Client: My target is an Hpt domain-containing protein from Oscillospiraceae. How can a nanobody hold a largely helical site where greasy side chains lie among charged ones?

Consultant: It has to cover the hydrophobic surface without stranding polar groups. Every structure and binding effect here is a computational prediction, with no experimental measurement behind it.

Client: The target sequence is: MDEMTRRCLAEAGVDTEDALRRFLGNEALLLKFLARFGQDENFPRLCDAMARGDEKAAFEAAHTLKGVCGNLSLQELSRQVSDLVESLRAGRIDAAAAQLPAVEREYHRAKTALEALS

The starting nanobody, numbered sequentially along its chain, is: QVQLQESGGGSVQPGGSLTLSCAASGYDEPPWMMGWFRQAPGKENEGVAAIFTYFGITTYADSVKGRFTISRDNAKDTVYLRMNSLKPEDTAIYYCASASRIDLSRSAFDYWGQGTQVTVSS

Predicted complex (target, then binder):
Amino acid sequence: MDEMTRRCLAEAGVDTEDALRRFLGNEALLLKFLARFGQDENFPRLCDAMARGDEKAAFEAAHTLKGVCGNLSLQELSRQVSDLVESLRAGRIDAAAAQLPAVEREYHRAKTALEALS
Amino acid sequence: QVQLQESGGGSVQPGGSLTLSCAASGYDEPPWMMGWFRQAPGKENEGVAAIFTYFGITTYADSVKGRFTISRDNAKDTVYLRMNSLKPEDTAIYYCASASRIDLSRSAFDYWGQGTQVTVSS
């Protein structure tokens, strides 16, 4: 993997060593998955559901986003989304709303850095 | 309890075709990955093909690229391996496996079927 790509993954918050290990060193496959993250709709869905007060839809979007982030080794975003998922699971909607700005910052950081690769 | 059941194995001549099926049941949440492994007599278990269910991405071992196709039906409870242009070296027990996360290592697959025999001989 070239230096520019490795730097972009690190800036996105990807644990590159873990990701490459799980993909058996297949860099092309890993990058294909990261490109699909840029097209994932769960963060927009989470935002829309939170704005509407649709707690079930918010939980479903957040829970799916957590799985996507974890499977792509997006460590910090995964951590932030996990906290929000647990607030929603507990019915703490005000806590989830207060956590959303941190999720948004990490999502934007990851998406911007990964878009630089294409 | 998660159960994986393979079917569709059998004997064919070189150049023939077979399609394997893997029926899956008992999941609380859908797996992130399903795949096929095979073990020939005296050889190590090797990965053949995998499908990444949420992403719709597929991957193949070099030895089967262009000949085998992995797919999943819309009901998300059956995975297929279409095997074309079969060779004697494809003779093996084929196992279906699934994983709760994306990790291509053999040890990361949580659930395994009992296996189905594929024999390619003239």
């Amino acid at each position: 993997m070239d230096e520019m790509t490795r730097r972009c993954l690190a800036e996105a918050g990807v644990d590159t060593e873990d990701a490459l290990r799980r993909f058996l060193g297949n860099e092309a496959l890993l990058l294909k998955f990261l490109a699909r993250f840029g097209q994932d709709e769960n963060f927009p869905r989470l935002c829309d559901a939170m704005a509407r007060g649709d707690e079930k839809a918010a939980f479903e979007a957040a829970h799916t986003l957590k799985g996507v982030c974890g499977n792509l080794s997006l460590q910090e975003l995964s951590r932030q989304v996990s906290d929000l998922v647990e607030s929603l699971r507990a019915g703490r909607i005000d806590a989830a709303a207060a956590q959303l700005p941190a999720v948004e910052r990490e999502y934007h950081r990851a998406k911007t850095a990964l878009e630089a690769l294409s | 309890q998660v159960q994986l059941q393979e079917s569709g194995g059998g004997s064919v001549q070189p150049g023939g075709s077979l399609t394997l099926s893997c029926a899956a049941s008992g999941y609380d949440e859908p797996p992130w990955m399903m795949g096929w492994f095979r073990q020939a007599p005296g050889k190590e278990n090797e990965g053949v093909a995998a499908i990444f269910t949420y992403f719709g991405i597929t991957t193949y071992a070099d030895s089967v690229k262009g000949r085998f196709t992995i797919s999943r039906d819309n009901a998300k409870d059956t995975v297929y391996l279409r095997m074309n242009s079969l060779k004697p070296e494809d003779t093996a027990i084929y196992y279906c496996a699934s994983a709760s996360r994306i990790d291509l290592s053999r040890s990361a697959f949580d659930y395994w079927g009992q296996g189905t025999q594929v024999t390619v001989s003239s």

How does swapping isoleucine 102 to valine and leucine 104 to tyrosine stack up against the start?

Consultant: Far behind in predicted binding. In CDR3, Ile102 packs against the target's Phe23, Phe33 and Asn71, Leu104 meets Phe23 and Leu24, and both backbones hydrogen-bond to Arg22. The mutant has no reliable pose, perhaps because shrinking one and enlarging the other spoils the fit.

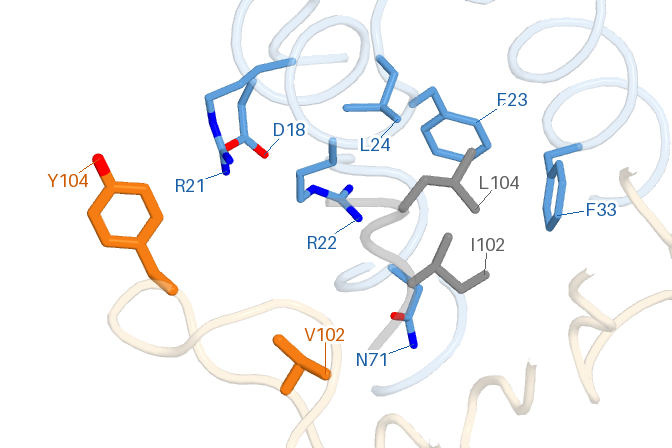
Isoleucine 102 to valine and leucine 104 to tyrosine, overlaid on the earlier pose near target Arg22 and Phe23, with old side chains gray, new ones orange and target residues blue. Each close-up shows one of several predicted models, with close polar atoms joined by dashes; the text follows the consensus of the predictions, so the two can differ.

Client: Would tyrosine 54 to asparagine with aspartate 103 to glutamate hurt the grip?

Consultant: Yes, predicted binding weakens. CDR2's Tyr54 hydrogen-bonds to target Asp40 and Asn42 and rests on Thr64 and Val68; the shorter asparagine only grazes the latter pair. In CDR3, glutamate still touches target Arg22 but loses aspartate's salt bridge to Arg21.

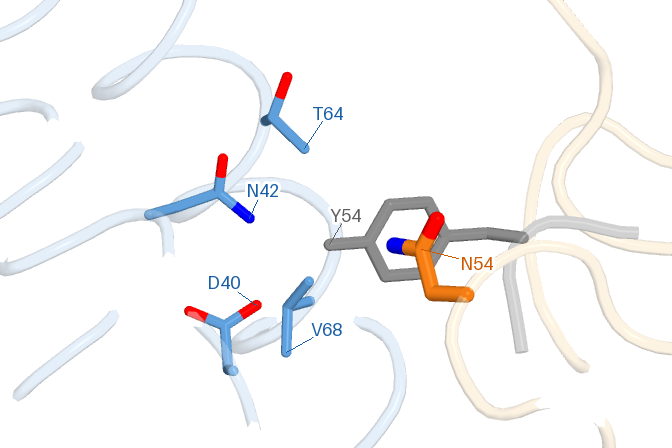
Tyrosine 54 to asparagine, with target Asp40, Asn42, Thr64 and Val68.

Client: Would phenylalanine 55 to tryptophan and isoleucine 57 to leucine change binding?

Consultant: Yes, it is predicted to be stronger, making this the current lead. Both sit in CDR2. Tryptophan keeps phenylalanine's contacts with target Phe33, Arg36, Val68 and Leu72, while leucine keeps Phe33 and Arg36 but drops Lys32. No new partners explain the gain, though the larger ring may fill the space better.

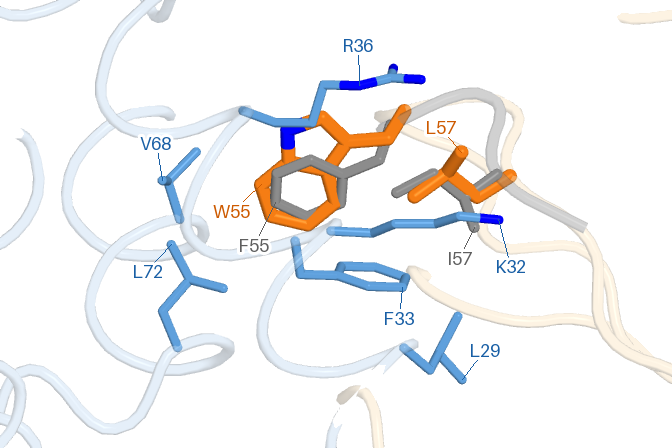
Phenylalanine 55 to tryptophan and isoleucine 57 to leucine, with target Phe33, Arg36 and Val68.

Client: True or false: alanine 99 to glycine with arginine 106 to proline outperforms the current lead.

Consultant: False, it is expected to underperform. Neither CDR3 position steadily touches the target, before or after, so any explanation, such as altered loop shape, is a guess.

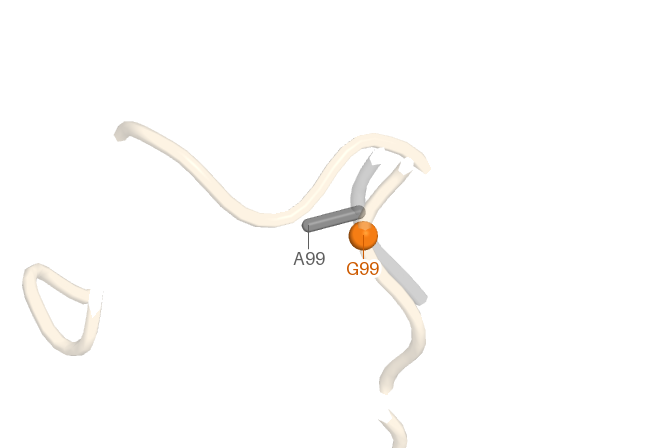
Alanine 99 to glycine, with no target residue close enough to draw.

Client: Sort phenylalanine 52 to tyrosine with tyrosine 54 to histidine: stronger, weaker or unchanged?

Consultant: Much weaker, by prediction. CDR2's Phe52 covers target Leu29 and Phe33, whereas tyrosine keeps only Phe33. His54 retains Val68 but loses Thor64's packing and both hydrogen bonds, probably for lack of reach.

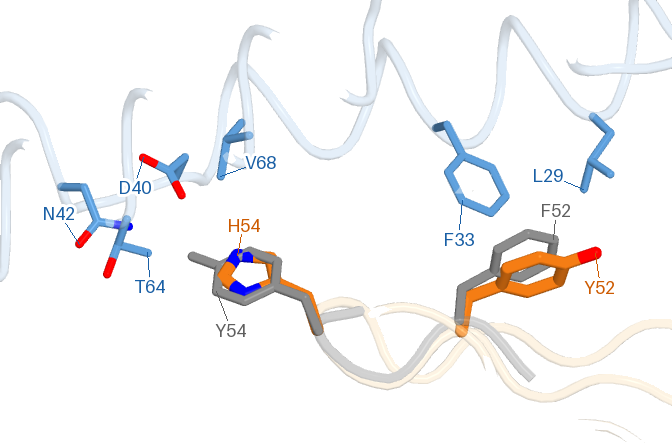
Phenylalanine 52 to tyrosine and tyrosine 54 to histidine, with target Leu29, Phe33, Asp40 and Asn42.

Client: How does isoleucine 102 to glutamate with leucine 104 to glutamate compare?

Consultant: Far behind in the modelling, with no dependable pose. Target arginines lie nearby, but the original side chains cover Phe23, Leu24 and Phe33, where burying carboxylates is likely costly.

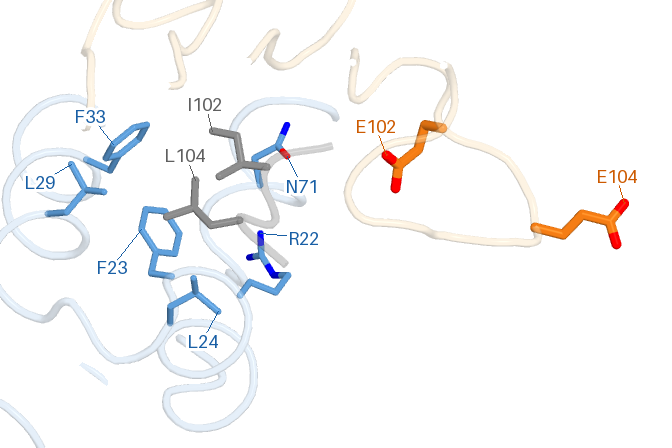
Glutamates replacing Ile102 and Leu104, overlaid on the earlier pose near target Phe23, Leu24 and Phe33.

Client: Would methionine 33 to glutamine, methionine 34 to valine and alanine 108 to glycine hurt?

Consultant: No, predicted binding improves, and this becomes the current lead. The first two lie in CDR1 and the third in CDR3, all without steady target contact before or after. The binder's Trp55 now reaches target Asn71, while its Arg101 approaches the like-charged Arg21. The benefit may be indirect, through how the loops settle.

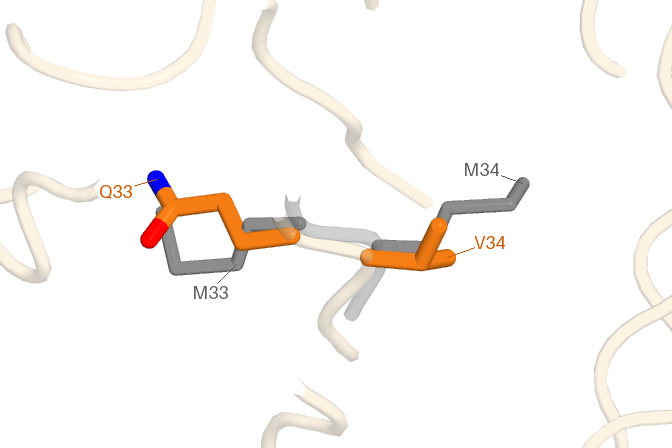
Methionine 33 to glutamine and methionine 34 to valine, with no target residue in drawing range.

Client: Would phenylalanine 52 to valine with leucine 104 to proline bind any differently?

Consultant: Yes, far more weakly in the prediction, and no trustworthy pose emerges. Valine removes the ring lying on target Leu29 and Phe33. Proline lacks an amide hydrogen and restricts the backbone, which could disrupt position 104's bond to target Arg22.

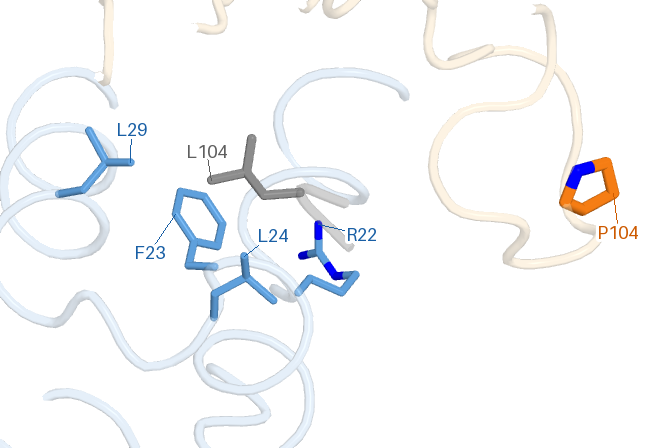
Leucine 104 to proline, overlaid on the earlier pose near target Arg22, Phe23 and Leu24.

Client: True or false: tyrosine 54 to phenylalanine with threonine 59 to arginine beats the current lead.

Consultant: False, its computed binding is far worse. Phenylalanine still packs on target Thr64 and Val68 but, lacking the hydroxyl, bonds to neither Asp40 nor Asn42. Arginine gives up CDR2 Thr59's contact with target Leu29, which the binder's Phe52 also loses. Either swap could be responsible.

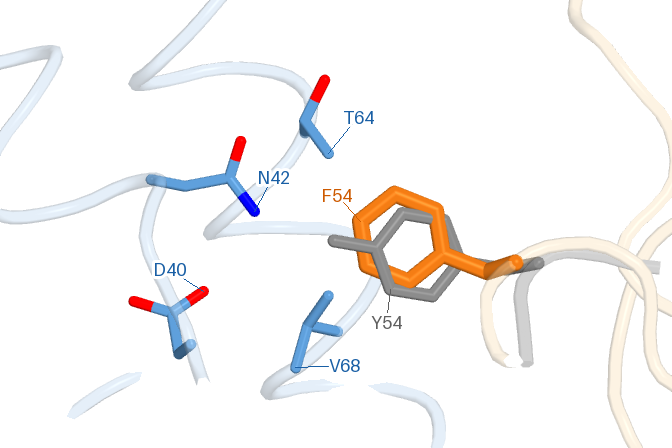
Tyrosine 54 to phenylalanine, with target Asp40, Asn42, Thr64 and Val68.

Client: Which bin takes tryptophan 32 to methionine with tryptophan 55 to phenylalanine?

Consultant: Much weaker predicted binding, without a credible pose. CDR1's Trp32 lies across target Gly67, Val68 and Asn71, a surface suited to a flat ring. Phe55 was compatible with a pose in the starting design, so I suspect the methionine, though it isn't tested alone.

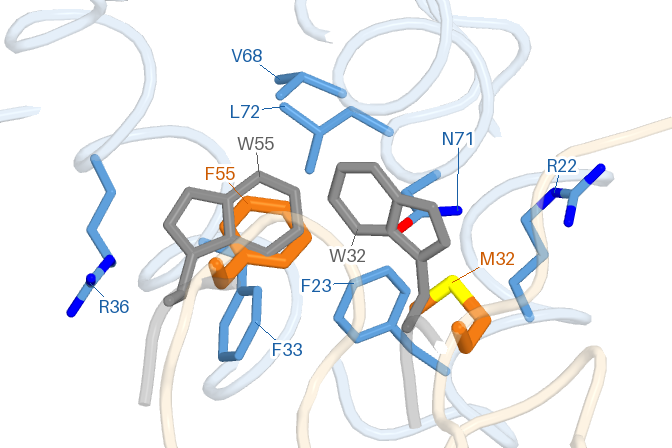
Tryptophan 32 to methionine and tryptophan 55 to phenylalanine, with target Phe33, Val68 and Asn71.

Client: How do phenylalanine 52 to serine, threonine 59 to asparagine and aspartate 103 to threonine stack up together?

Consultant: Roughly level in the prediction, so the current lead stays. Serine keeps target Phe33 but loses Leu29, which the binder's Asn59 and now Leu104 touch. Thr103 trades the Arg21 salt bridge for a hydrogen bond to Arg22's backbone, and Tyr54 loses its bond to target Asp40. Gains and losses may cancel.

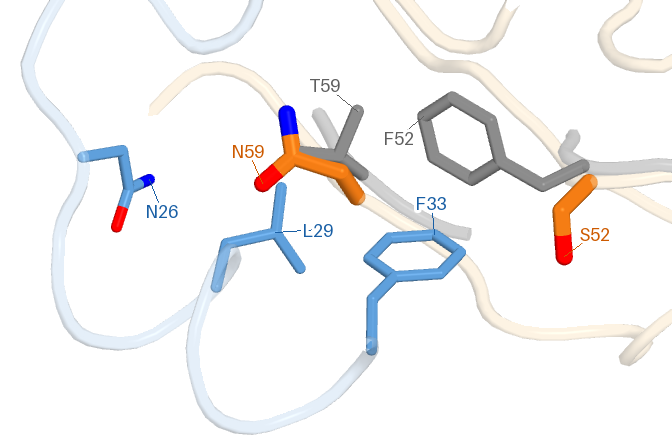
Phenylalanine 52 to serine and threonine 59 to asparagine, with target Asn26, Leu29 and Phe33.

Client: Would glutamate 29 to threonine with isoleucine 102 to leucine harm the grip?

Consultant: Yes, severely, according to the prediction. CDR1's Glu29 only brushes target His63, and threonine makes no steady contact. Leu102 keeps all of isoleucine's partners, while Trp55 exchanges target Asn71 for Phe37. These contacts don't explain so large a drop.

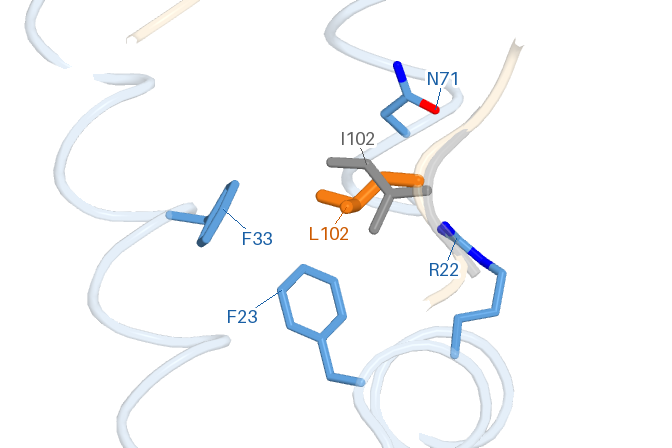
Isoleucine 102 to leucine, with target Arg22, Phe23, Phe33 and Asn71.

Client: Would aspartate 103 to threonine with leucine 104 to phenylalanine make a difference?

Consultant: Yes, modelled binding is weaker. Threonine loses the salt bridge and scarcely meets target Arg22. Phenylalanine keeps leucine's contacts and adds target Leu29, but the binder's Phe52 and Thr59 lose that residue, suggesting the ring crowds them out.

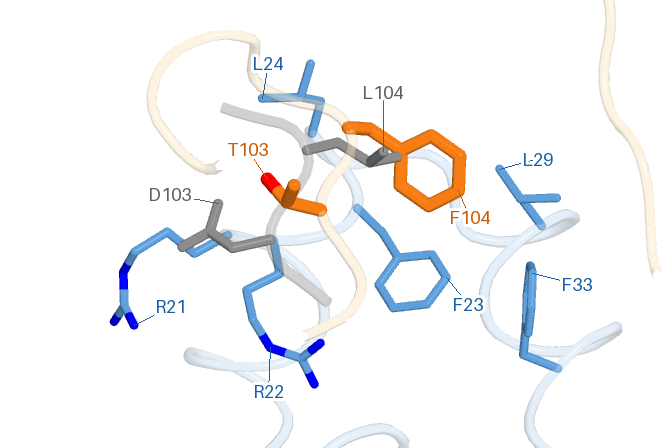
Aspartate 103 to threonine and leucine 104 to phenylalanine, with target Arg21, Arg22 and Leu29.

Client: True or false: aspartate 103 to lysine with serine 105 to threonine outperforms the current lead.

Consultant: False, it is predicted to do worse, in a different pose. Lysine loses aspartate's contacts, possibly repelled by target Arg21 and Arg22. CDR3's Ser105 skims Arg22 and Leu24, whereas threonine holds neither.

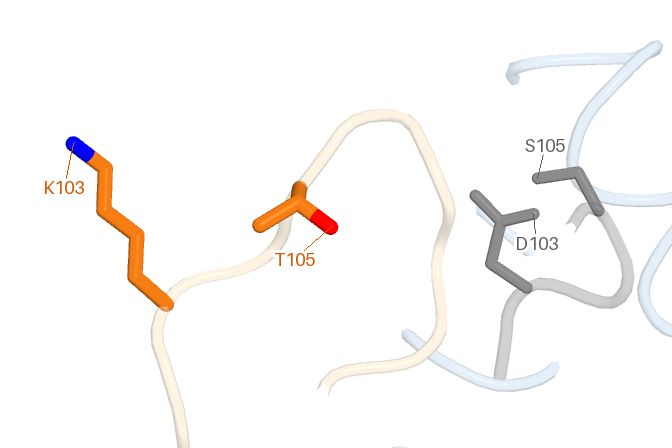
Aspartate 103 to lysine and serine 105 to threonine, with the old binder overlaid on the new pose and no target residue in range.

Client: Stronger, weaker or unchanged: threonine 58 to serine with aspartate 103 to glycine?

Consultant: Weaker, as computed. CDR2 position 58 hardly touches target Leu29 either way. Glycine loses both target arginines and may loosen the loop. The pose shifts: the binder's Glu29 gains a salt bridge to target Arg89, but its Phe52 leaves Leu29 and Phe33.

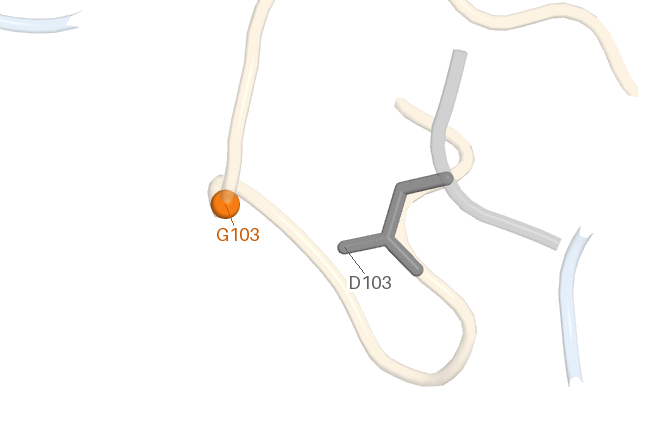
Aspartate 103 to glycine, with the old binder overlaid on the new pose and no target residue in range.

Client: How does alanine 99 to glycine with serine 105 to arginine compare?

Consultant: Ahead in predicted binding, so it becomes the current lead. Gly99 makes no steady contact. Arg105 packs on target Leu24, which serine only skimmed, plausibly using its long hydrocarbon stem. It also sits near the like-charged Arg21, while the binder's Arg101 moves away from that residue and Asp103 loses its salt bridge. Glycine 99 appeared in a losing mutant too, so its share is unclear.

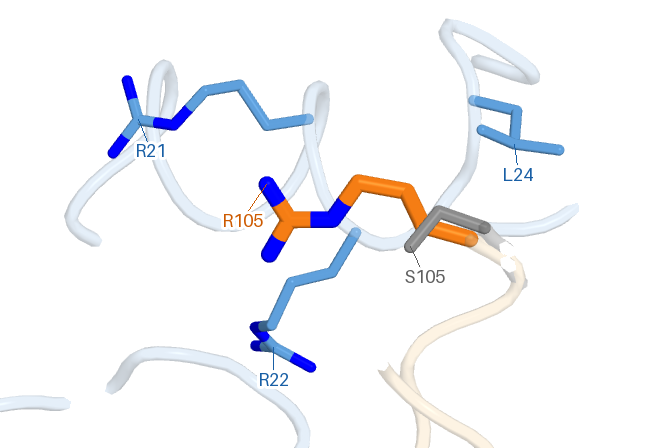
Serine 105 to arginine, with target Arg21, Arg22 and Leu24.

Client: Would tryptophan 32 to valine with tryptophan 55 to glutamine hurt?

Consultant: Yes, predicted binding falls sharply. Valine keeps only target Gly67, losing Val68 and Asn71. Glutamine holds Phe33 and Arg36 but loses Phe37, Asp40 and Val68, and the binder's Tyr54 loses both hydrogen bonds. The broad rings probably help seat their neighbours too.

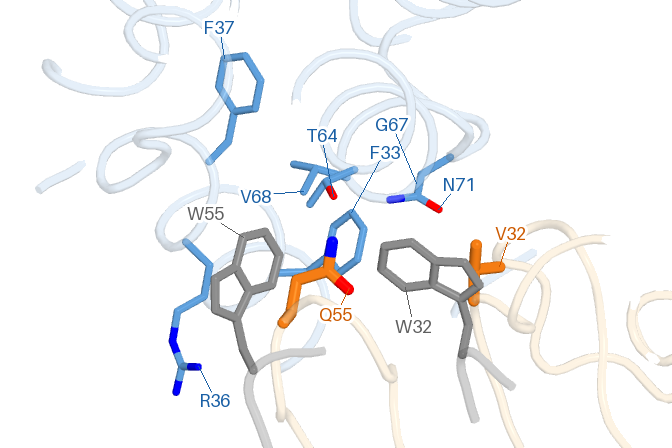
Tryptophan 32 to valine and tryptophan 55 to glutamine, with target Phe33, Arg36, Gly67 and Val68.

Client: Which design is best overall?

Consultant: The current lead, predicted to bind far better than the start, with a confidently modelled interface. It carries Gln33, Val34, Trp55, Leu57, Gly99, Arg105 and Gly108.

Its sequence is: QVQLQESGGGSVQPGGSLTLSCAASGYDEPPWQVGWFRQAPGKENEGVAAIFTYWGLTTYADSVKGRFTISRDNAKDTVYLRMNSLKPEDTAIYYCASGSRIDLRRSGFDYWGQGTQVTVSS

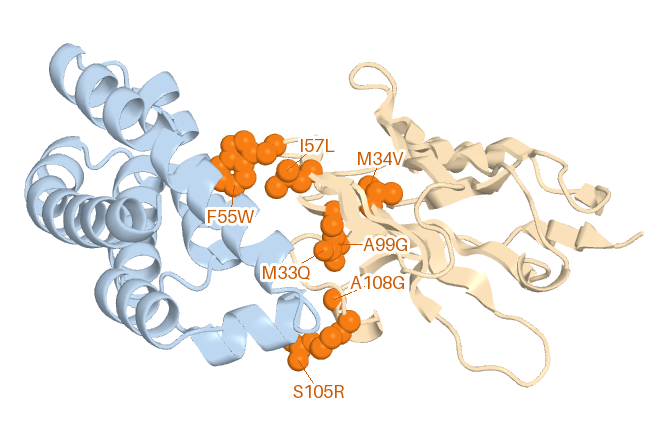
The final complex, with the target pale blue, the binder pale orange and side chains changed from the start as orange spheres.

Client: So what does this target want?

Consultant: The swaps came in groups, so individual credit is tentative. The predictions favor broad aromatics at binder positions 32 and 55, covering the target's helical face around Phe33, Val68 and Asn71, with Leu57 alongside. They favor Tyr54, whose hydroxyl reaches target Asp40 and Asn42, and Ile102 and Leu104, which cover Phe23 while their backbones bond to Arg22. Position 105 accepts a long side chain against Leu24. Positions 52, 59 and 103 allow some change, and the Arg21 salt bridge appears dispensable.

They disfavor shrinking the tryptophans, replacing Tyr54, putting lysine or glycine at 103, and introducing charge or a different shape at 102 and 104.